User: The target is a cyclic nucleotide-binding domain-containing protein from Planctomycetota.

Target sequence: MRLAGTTFKEAGKEFPKGTVLFKEGDVGTEMYLINSGEVKLSRKTIHGNVVLATLGFGEFFGEMSVITNKPRTVTAETISDCRLNVISKDILETLITGNPLVALSILKKLVFRLEDTYDLIEDLYIKHVKQDKLRNVS

Starting nanobody, numbered sequentially: EVQLLESGGGEVQPGGSLRLSCAASGFTKYRYTDHWYRQAPGKQREWVSTINFYGEIKYAESVKGRFTISRDNAKNTLYLQMSSLRAEDTAVYYCARSGMFNPSDLVWGQGTLVTVKP

Here is the predicted structure of the unmutated complex.
């Protein structure tokens, strides 16, 4: 598994299906890189839990708490058997200091995720406008 | 309508080579991860290879060193170059595509048959 051309040891940690890696509100100092399997990110709302994303191979998560020093913003749970690289804040800082392209790689992946989030928001808005039109007609 | 259409299957001798193509159409908004799967007669469909949106690649152990996945984003086409083919590679080969946020929610192609004669 790679981050900005940096090869992590393939031995990553194994996590069986159904493992809650962290919960919304937890204090955490590590991020995760997905070598295999799928991880669900969710958030509790007044209408129940909302799945914000399901992430797979090559994606990372948990970075918000590492970068911002704020509590976890989501609950992360494995929905398959997973192999994950666990990257502490100290390890991340060492990687970035030794190779600044690590920071660029993280930034590029976050920008792509943001672009896809904009596309999702657009689709949801279009569905909402369509639902309002149908309700007003009937 | 989103569609995936495989081509390039056929009969080949052991040790031979084939190149499969998968043309994608109707996909316009989300970042995609592309896959090859195969299904031998009487067996479950099995994963062969993945190329994610970032271009990172994985292979099933049974095909490492013999198969090469690639993608031409300008042509919206996924490829599988198969070399050193063996009888156990005989299968219907499927391409599949998923979005960044829904890796389990796959769009499937119709399949293309590869037969490696004994």

Advisor: The structures and binding changes for all variants are computed predictions, not measurements.

User: With the starting nanobody as the baseline, what does Arg31Tyr in CDR1 do?

Advisor: It makes a far poorer predicted binder. Arg31 forms salt bridges with the target's Glu115 and Asp116, plus a backbone hydrogen bond to Asp116. The variant has no reliable pose, perhaps because neutral tyrosine cannot supply the charge that suits this acidic helix.

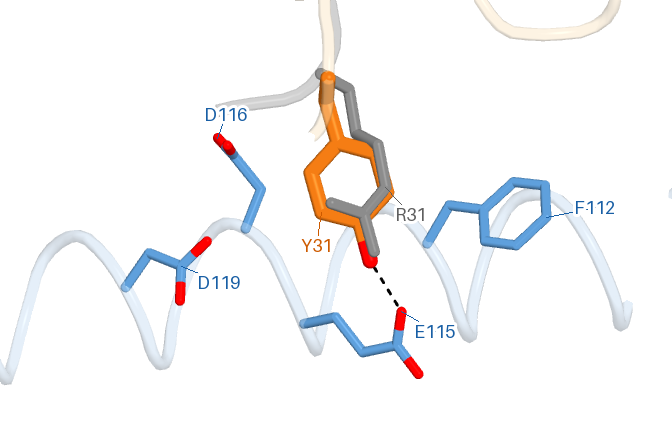
Arg31Tyr, with the old side chain in gray, the new one in orange, and target residues Phe112, Glu115, Asp116 and Asp119 in blue. Dashes in these pictures mark polar contacts in a single prediction; a bond that most other predictions lack is treated as absent in the text.

User: What about Tyr30Ser in CDR1 with Asn52Asp and Ile57Val in CDR2?

Advisor: This variant is also a much poorer predicted binder. In the baseline, Tyr30 lies against target Asp119 and Leu120 and hydrogen-bonds to Asp123. Asn52 rests on target Phe57 and hydrogen-bonds to its backbone, while Ile57 only grazes it. The variant cannot be placed with confidence, and the three effects cannot be separated.

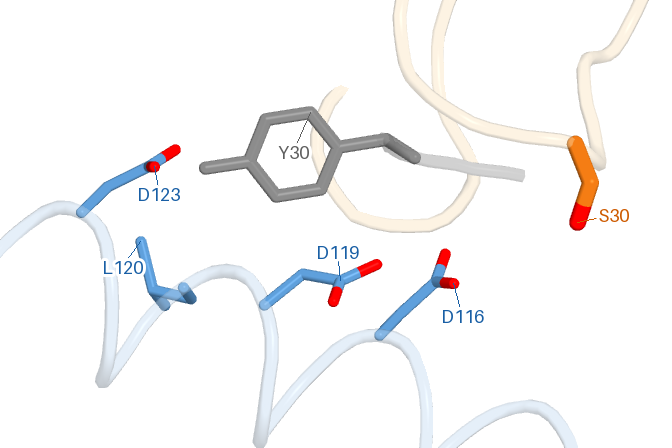
Tyr30Ser, overlaid on the baseline pose, near target Asp116, Asp119, Leu120 and Asp123.

User: And Tyr30Phe together with Tyr54Glu and Glu56Trp in CDR2?

Advisor: Again, a far poorer predicted binder. Tyr54 normally contacts target Glu59, Lys109 and Phe112, hydrogen-bonding to Glu59, while Glu56 touches target Phe57 and pairs with Lys109. No dependable pose emerges. Losing that salt bridge or putting an acid beside target Glu59 could each contribute.

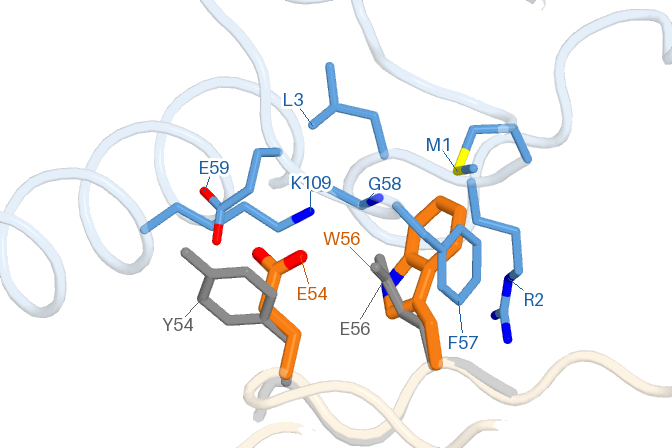
Tyr54Glu and Glu56Trp, overlaid on the baseline pose, near target Phe57, Glu59 and Lys109.

User: How does Tyr30Lys fare?

Advisor: It is a better predicted binder and becomes the baseline. Lys30 trades tyrosine's packing and hydrogen bond for a salt bridge with target Asp119, which now pairs with the binder's Arg31 too. Extra positive charge beside the acidic helix seems to outweigh the lost contacts.

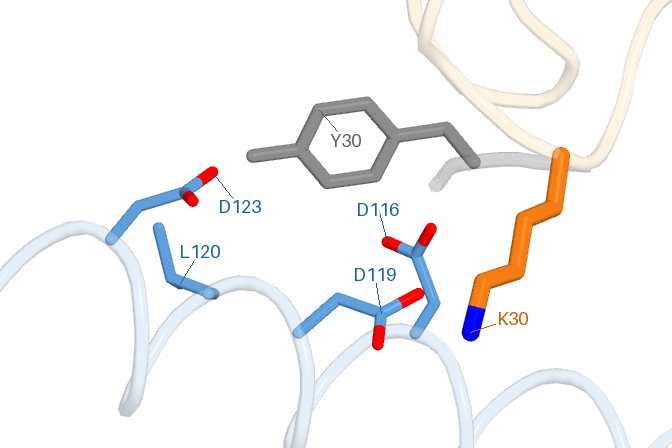
Tyr30Lys beside target Asp116, Asp119, Leu120 and Asp123.

User: With Lys30 in place, what does Asn52His do?

Advisor: The result is a much poorer predicted binder, with no trustworthy pose. The bulkier ring may be unable to reproduce asparagine's hydrogen bond to the backbone of target Phe57.

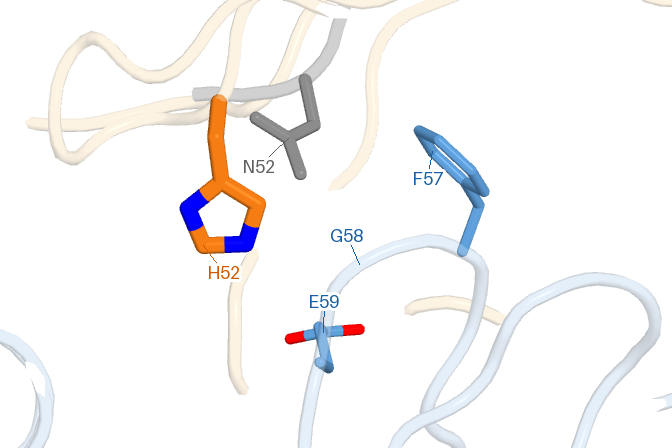
Asn52His beside target Phe57, Gly58 and Glu59.

User: And Asn52Asp alone?

Advisor: That too is a far poorer predicted binder, and its placement is uncertain. Aspartate matches asparagine in size but lacks its hydrogen-bond donor and brings negative charge near target Glu59. Both substitutions suggest that this spot suits a small, neutral amide.

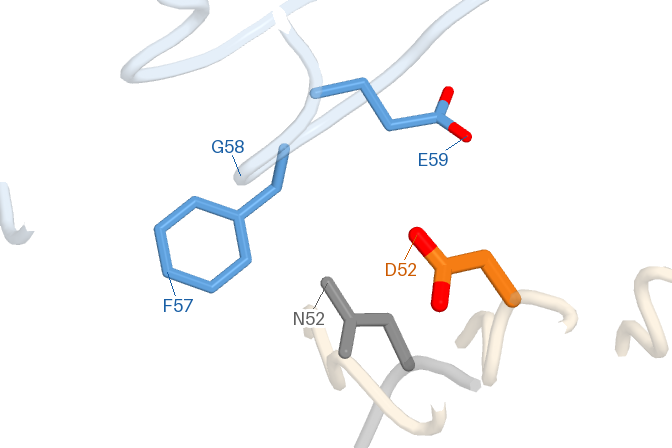
Asn52Asp beside target Phe57, Gly58 and Glu59.

User: What happens with Phe53Tyr, Glu56Phe and Lys58Thr in CDR2?

Advisor: They give a much poorer predicted binder. In the baseline, Phe53 leans on target Phe112, Glu56 pairs with target Lys109, and Lys58 touches target Phe57 and hydrogen-bonds to the backbone of target Asn35. Losing the polar links is a plausible cause, but there is no reliable pose and no mutation is isolated.

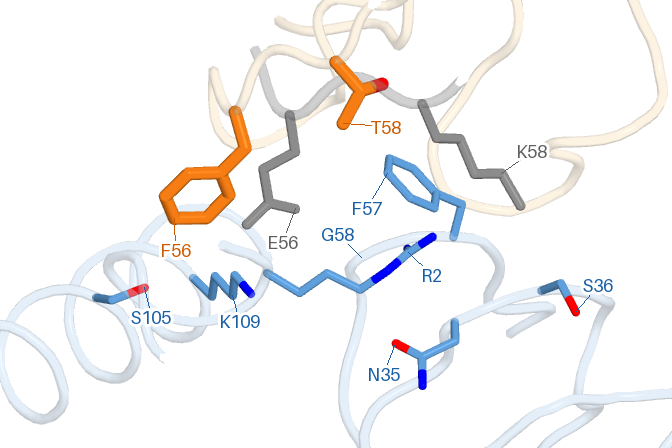
Glu56Phe and Lys58Thr near target Asn35, Phe57 and Lys109.

User: What about Phe101Leu in CDR3?

Advisor: Predicted binding is about the same, so the baseline keeps Phe101. Leucine preserves the backbone hydrogen bond with target Thr54 and the contact with Asp116, but loses target Leu55 and Arg113. The aromatic ring appears dispensable in this setting.

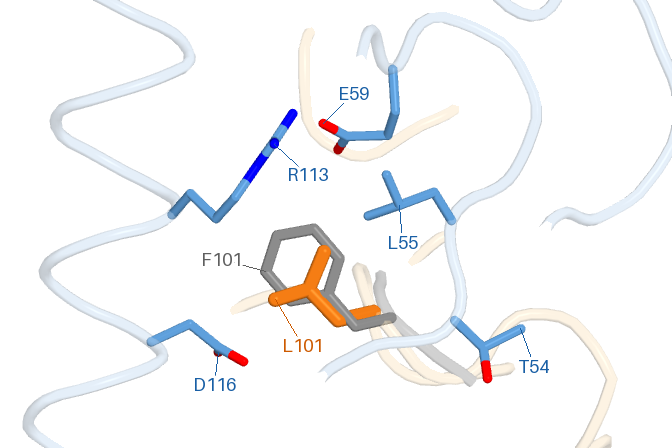
Phe101Leu among target Thr54, Leu55, Arg113 and Asp116.

User: Back in CDR2, what does Tyr54Ile do?

Advisor: It yields a far poorer predicted binder with no settled pose. Short, branched isoleucine cannot make tyrosine's hydrogen bond to target Glu59, and probably cannot cover target Lys109 and Phe112 as the ring does.

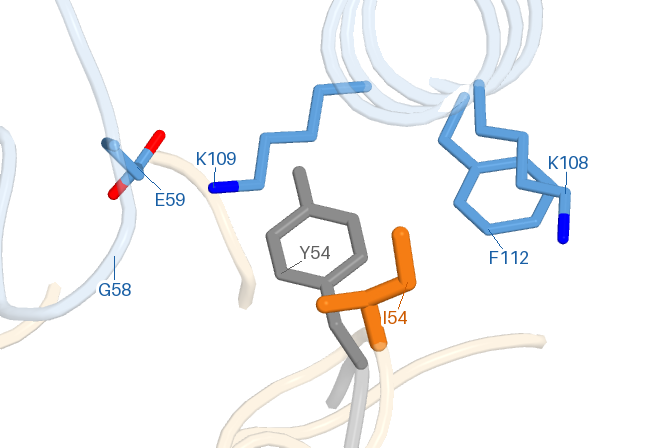
Tyr54Ile near target Glu59, Lys109 and Phe112.

User: And Ser98Arg in CDR3?

Advisor: This is a better predicted binder and the new baseline. Serine has no lasting target contact, whereas arginine forms a salt bridge with target Glu38, lies against Thr54 and hydrogen-bonds to its backbone. The pose shifts: the binder's Met100 gains a backbone hydrogen bond with target Thr54, and its Phe53 moves from target Phe112 to Glu59. The long, charged side chain probably helps anchor CDR3 on the target's strands.

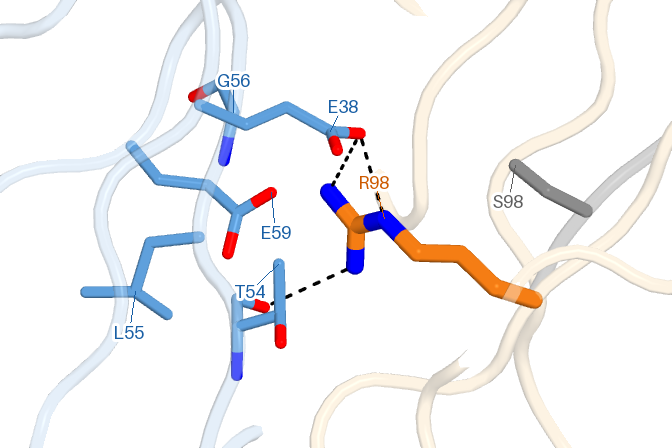
Ser98Arg near target Glu38, Thr54 and Leu55.

User: What comes of combining Lys30Tyr with Met100Leu and Asn102Pro in CDR3?

Advisor: A much poorer predicted binder. Tyr30 recovers its earlier contacts but gives up the salt bridge with target Asp119. Leu100 still touches target Leu55 and Arg113, yet loses the backbone bond with Thr54. In the baseline, Asn102 hydrogen-bonds to the backbone of target Val51 and Leu52; proline, which has no donor, makes no persistent contact. Fewer bonds along the strand and the lost charge may both matter.

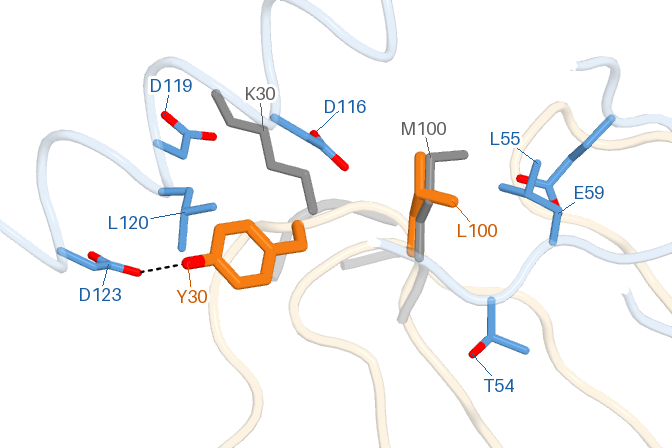
Met100Leu and Lys30Tyr near target Thr54, Leu55, Asp119 and Asp123.

User: How about Phe53Leu, Gly99Phe and Asn102Ser?

Advisor: Together they make a better predicted binder, and all three enter the baseline. Leu53 keeps phenylalanine's contact with target Glu59. Gly99 only skims target Thr54, whereas Phe99 rests on target Asp116 in the helix. Ser102 loses asparagine's bonds to target Val51 and Leu52 and merely brushes Thr54, so those bonds seem not to be essential. The new packing at position 99 may help, but this variant does not isolate it.

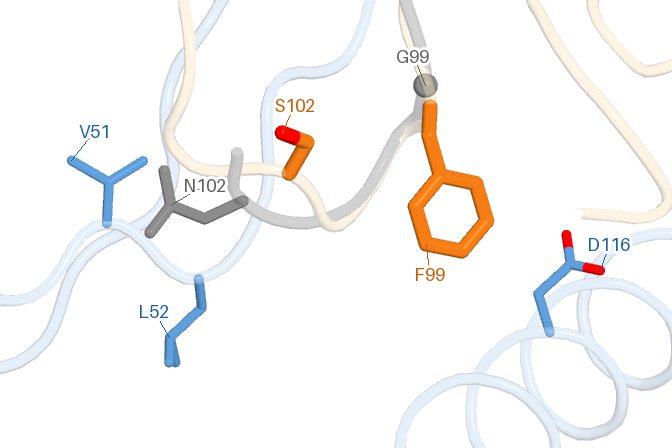
Asn102Ser and Gly99Phe near target Val51, Leu52 and Asp116.

User: What do Arg98Gly, Phe99Gly and Met100Arg do together?

Advisor: The variant is a poorer predicted binder. Neither glycine keeps hold of the target, so the salt bridge with target Glu38 and the ring's contact with target Asp116 disappear. Arg100 touches Asp116 but gives up methionine's backbone bond with target Thr54 and its packing against Leu55, Glu59 and Arg113. The loop probably suffers from lost anchors and added flexibility, though no single mutation can be blamed.

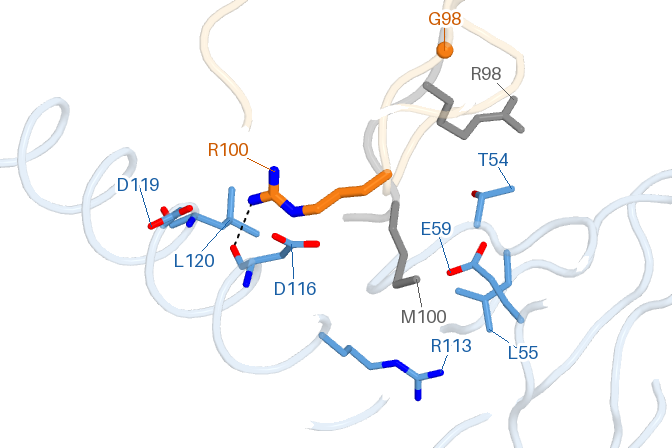
Met100Arg and Arg98Gly near target Thr54, Leu55, Glu59, Arg113 and Asp116.

User: And Leu53Phe on its own?

Advisor: Restoring phenylalanine gives a far poorer predicted binder. Leucine sits against target Glu59, whereas the ring turns to target Phe112. Elsewhere on the binder, Glu56 loses its salt bridge with target Lys109, Phe99 leaves target Asp116, and Met100 loses its backbone bond with target Thr54. Leucine therefore matters in this background, perhaps because its smaller size lets CDR2 and the altered CDR3 seat together.

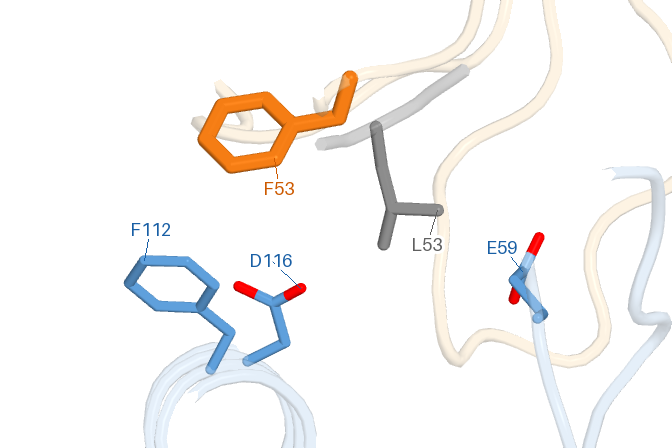
Leu53Phe near target Glu59, Phe112 and Asp116.

User: What about Tyr54Glu by itself?

Advisor: It is a much poorer predicted binder. Glutamate gains a salt bridge with target Lys109 but loses tyrosine's packing against Glu59, Lys109 and Phe112. The pose shifts, and the binder's Lys29 and Lys30 lose their salt bridges with target Asp123 and Asp119. Taken with the isoleucine result, this suggests that neither charge nor hydrophobicity alone replaces tyrosine's broad ring.

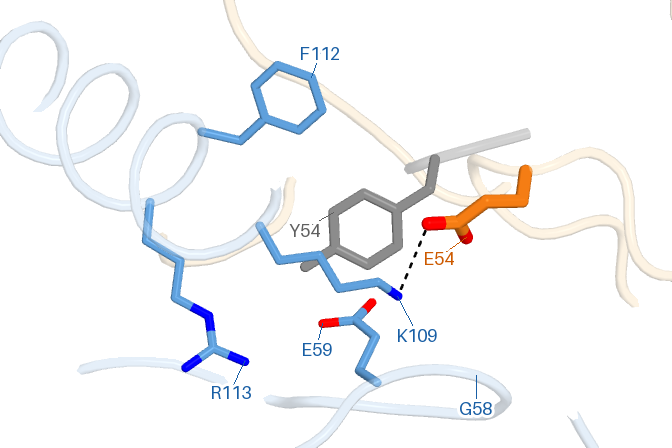
Tyr54Glu near target Glu59, Lys109 and Phe112.

User: Which design is best overall?

Advisor: The one carrying Tyr30Lys, Phe53Leu, Ser98Arg, Gly99Phe and Asn102Ser. It is a far better predicted binder than the start, with a confidently modelled interface.

Final sequence: EVQLLESGGGEVQPGGSLRLSCAASGFTKKRYTDHWYRQAPGKQREWVSTINLYGEIKYAESVKGRFTISRDNAKNTLYLQMSSLRAEDTAVYYCARRFMFSPSDLVWGQGTLVTVKP

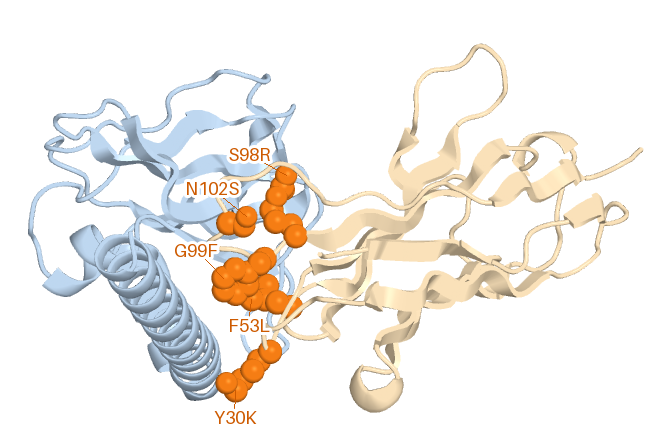
The final complex, with the target in pale blue, the binder in pale orange, and side chains that differ from the start as orange spheres.

User: What does this target want from a binder?

Advisor: In CDR1, the predictions favor positive charge, with Lys29, Lys30 and Arg31 facing target Glu115, Asp116, Asp119 and Asp123.

In CDR2, they favor asparagine at 52 for the backbone of target Phe57, tyrosine at 54 across target Glu59, Lys109 and Phe112, and leucine at 53 alongside the final CDR3. Glu56 and Lys58 add polar links, though neither is tested alone.

In CDR3, they favor arginine at 98 to reach target Glu38. Hydrophobic residues at 99 to 101 span the target's strand and helix, although the evidence for Phe99 and Met100 comes only from combined mutations, and position 101 tolerates leucine in an earlier baseline.

The predictions argue against tyrosine in place of the charges at 30 and 31, histidine or aspartate at 52, phenylalanine at 53 in the final design, losing the ring at 54, and stripping the anchoring side chains from 98 to 100 together.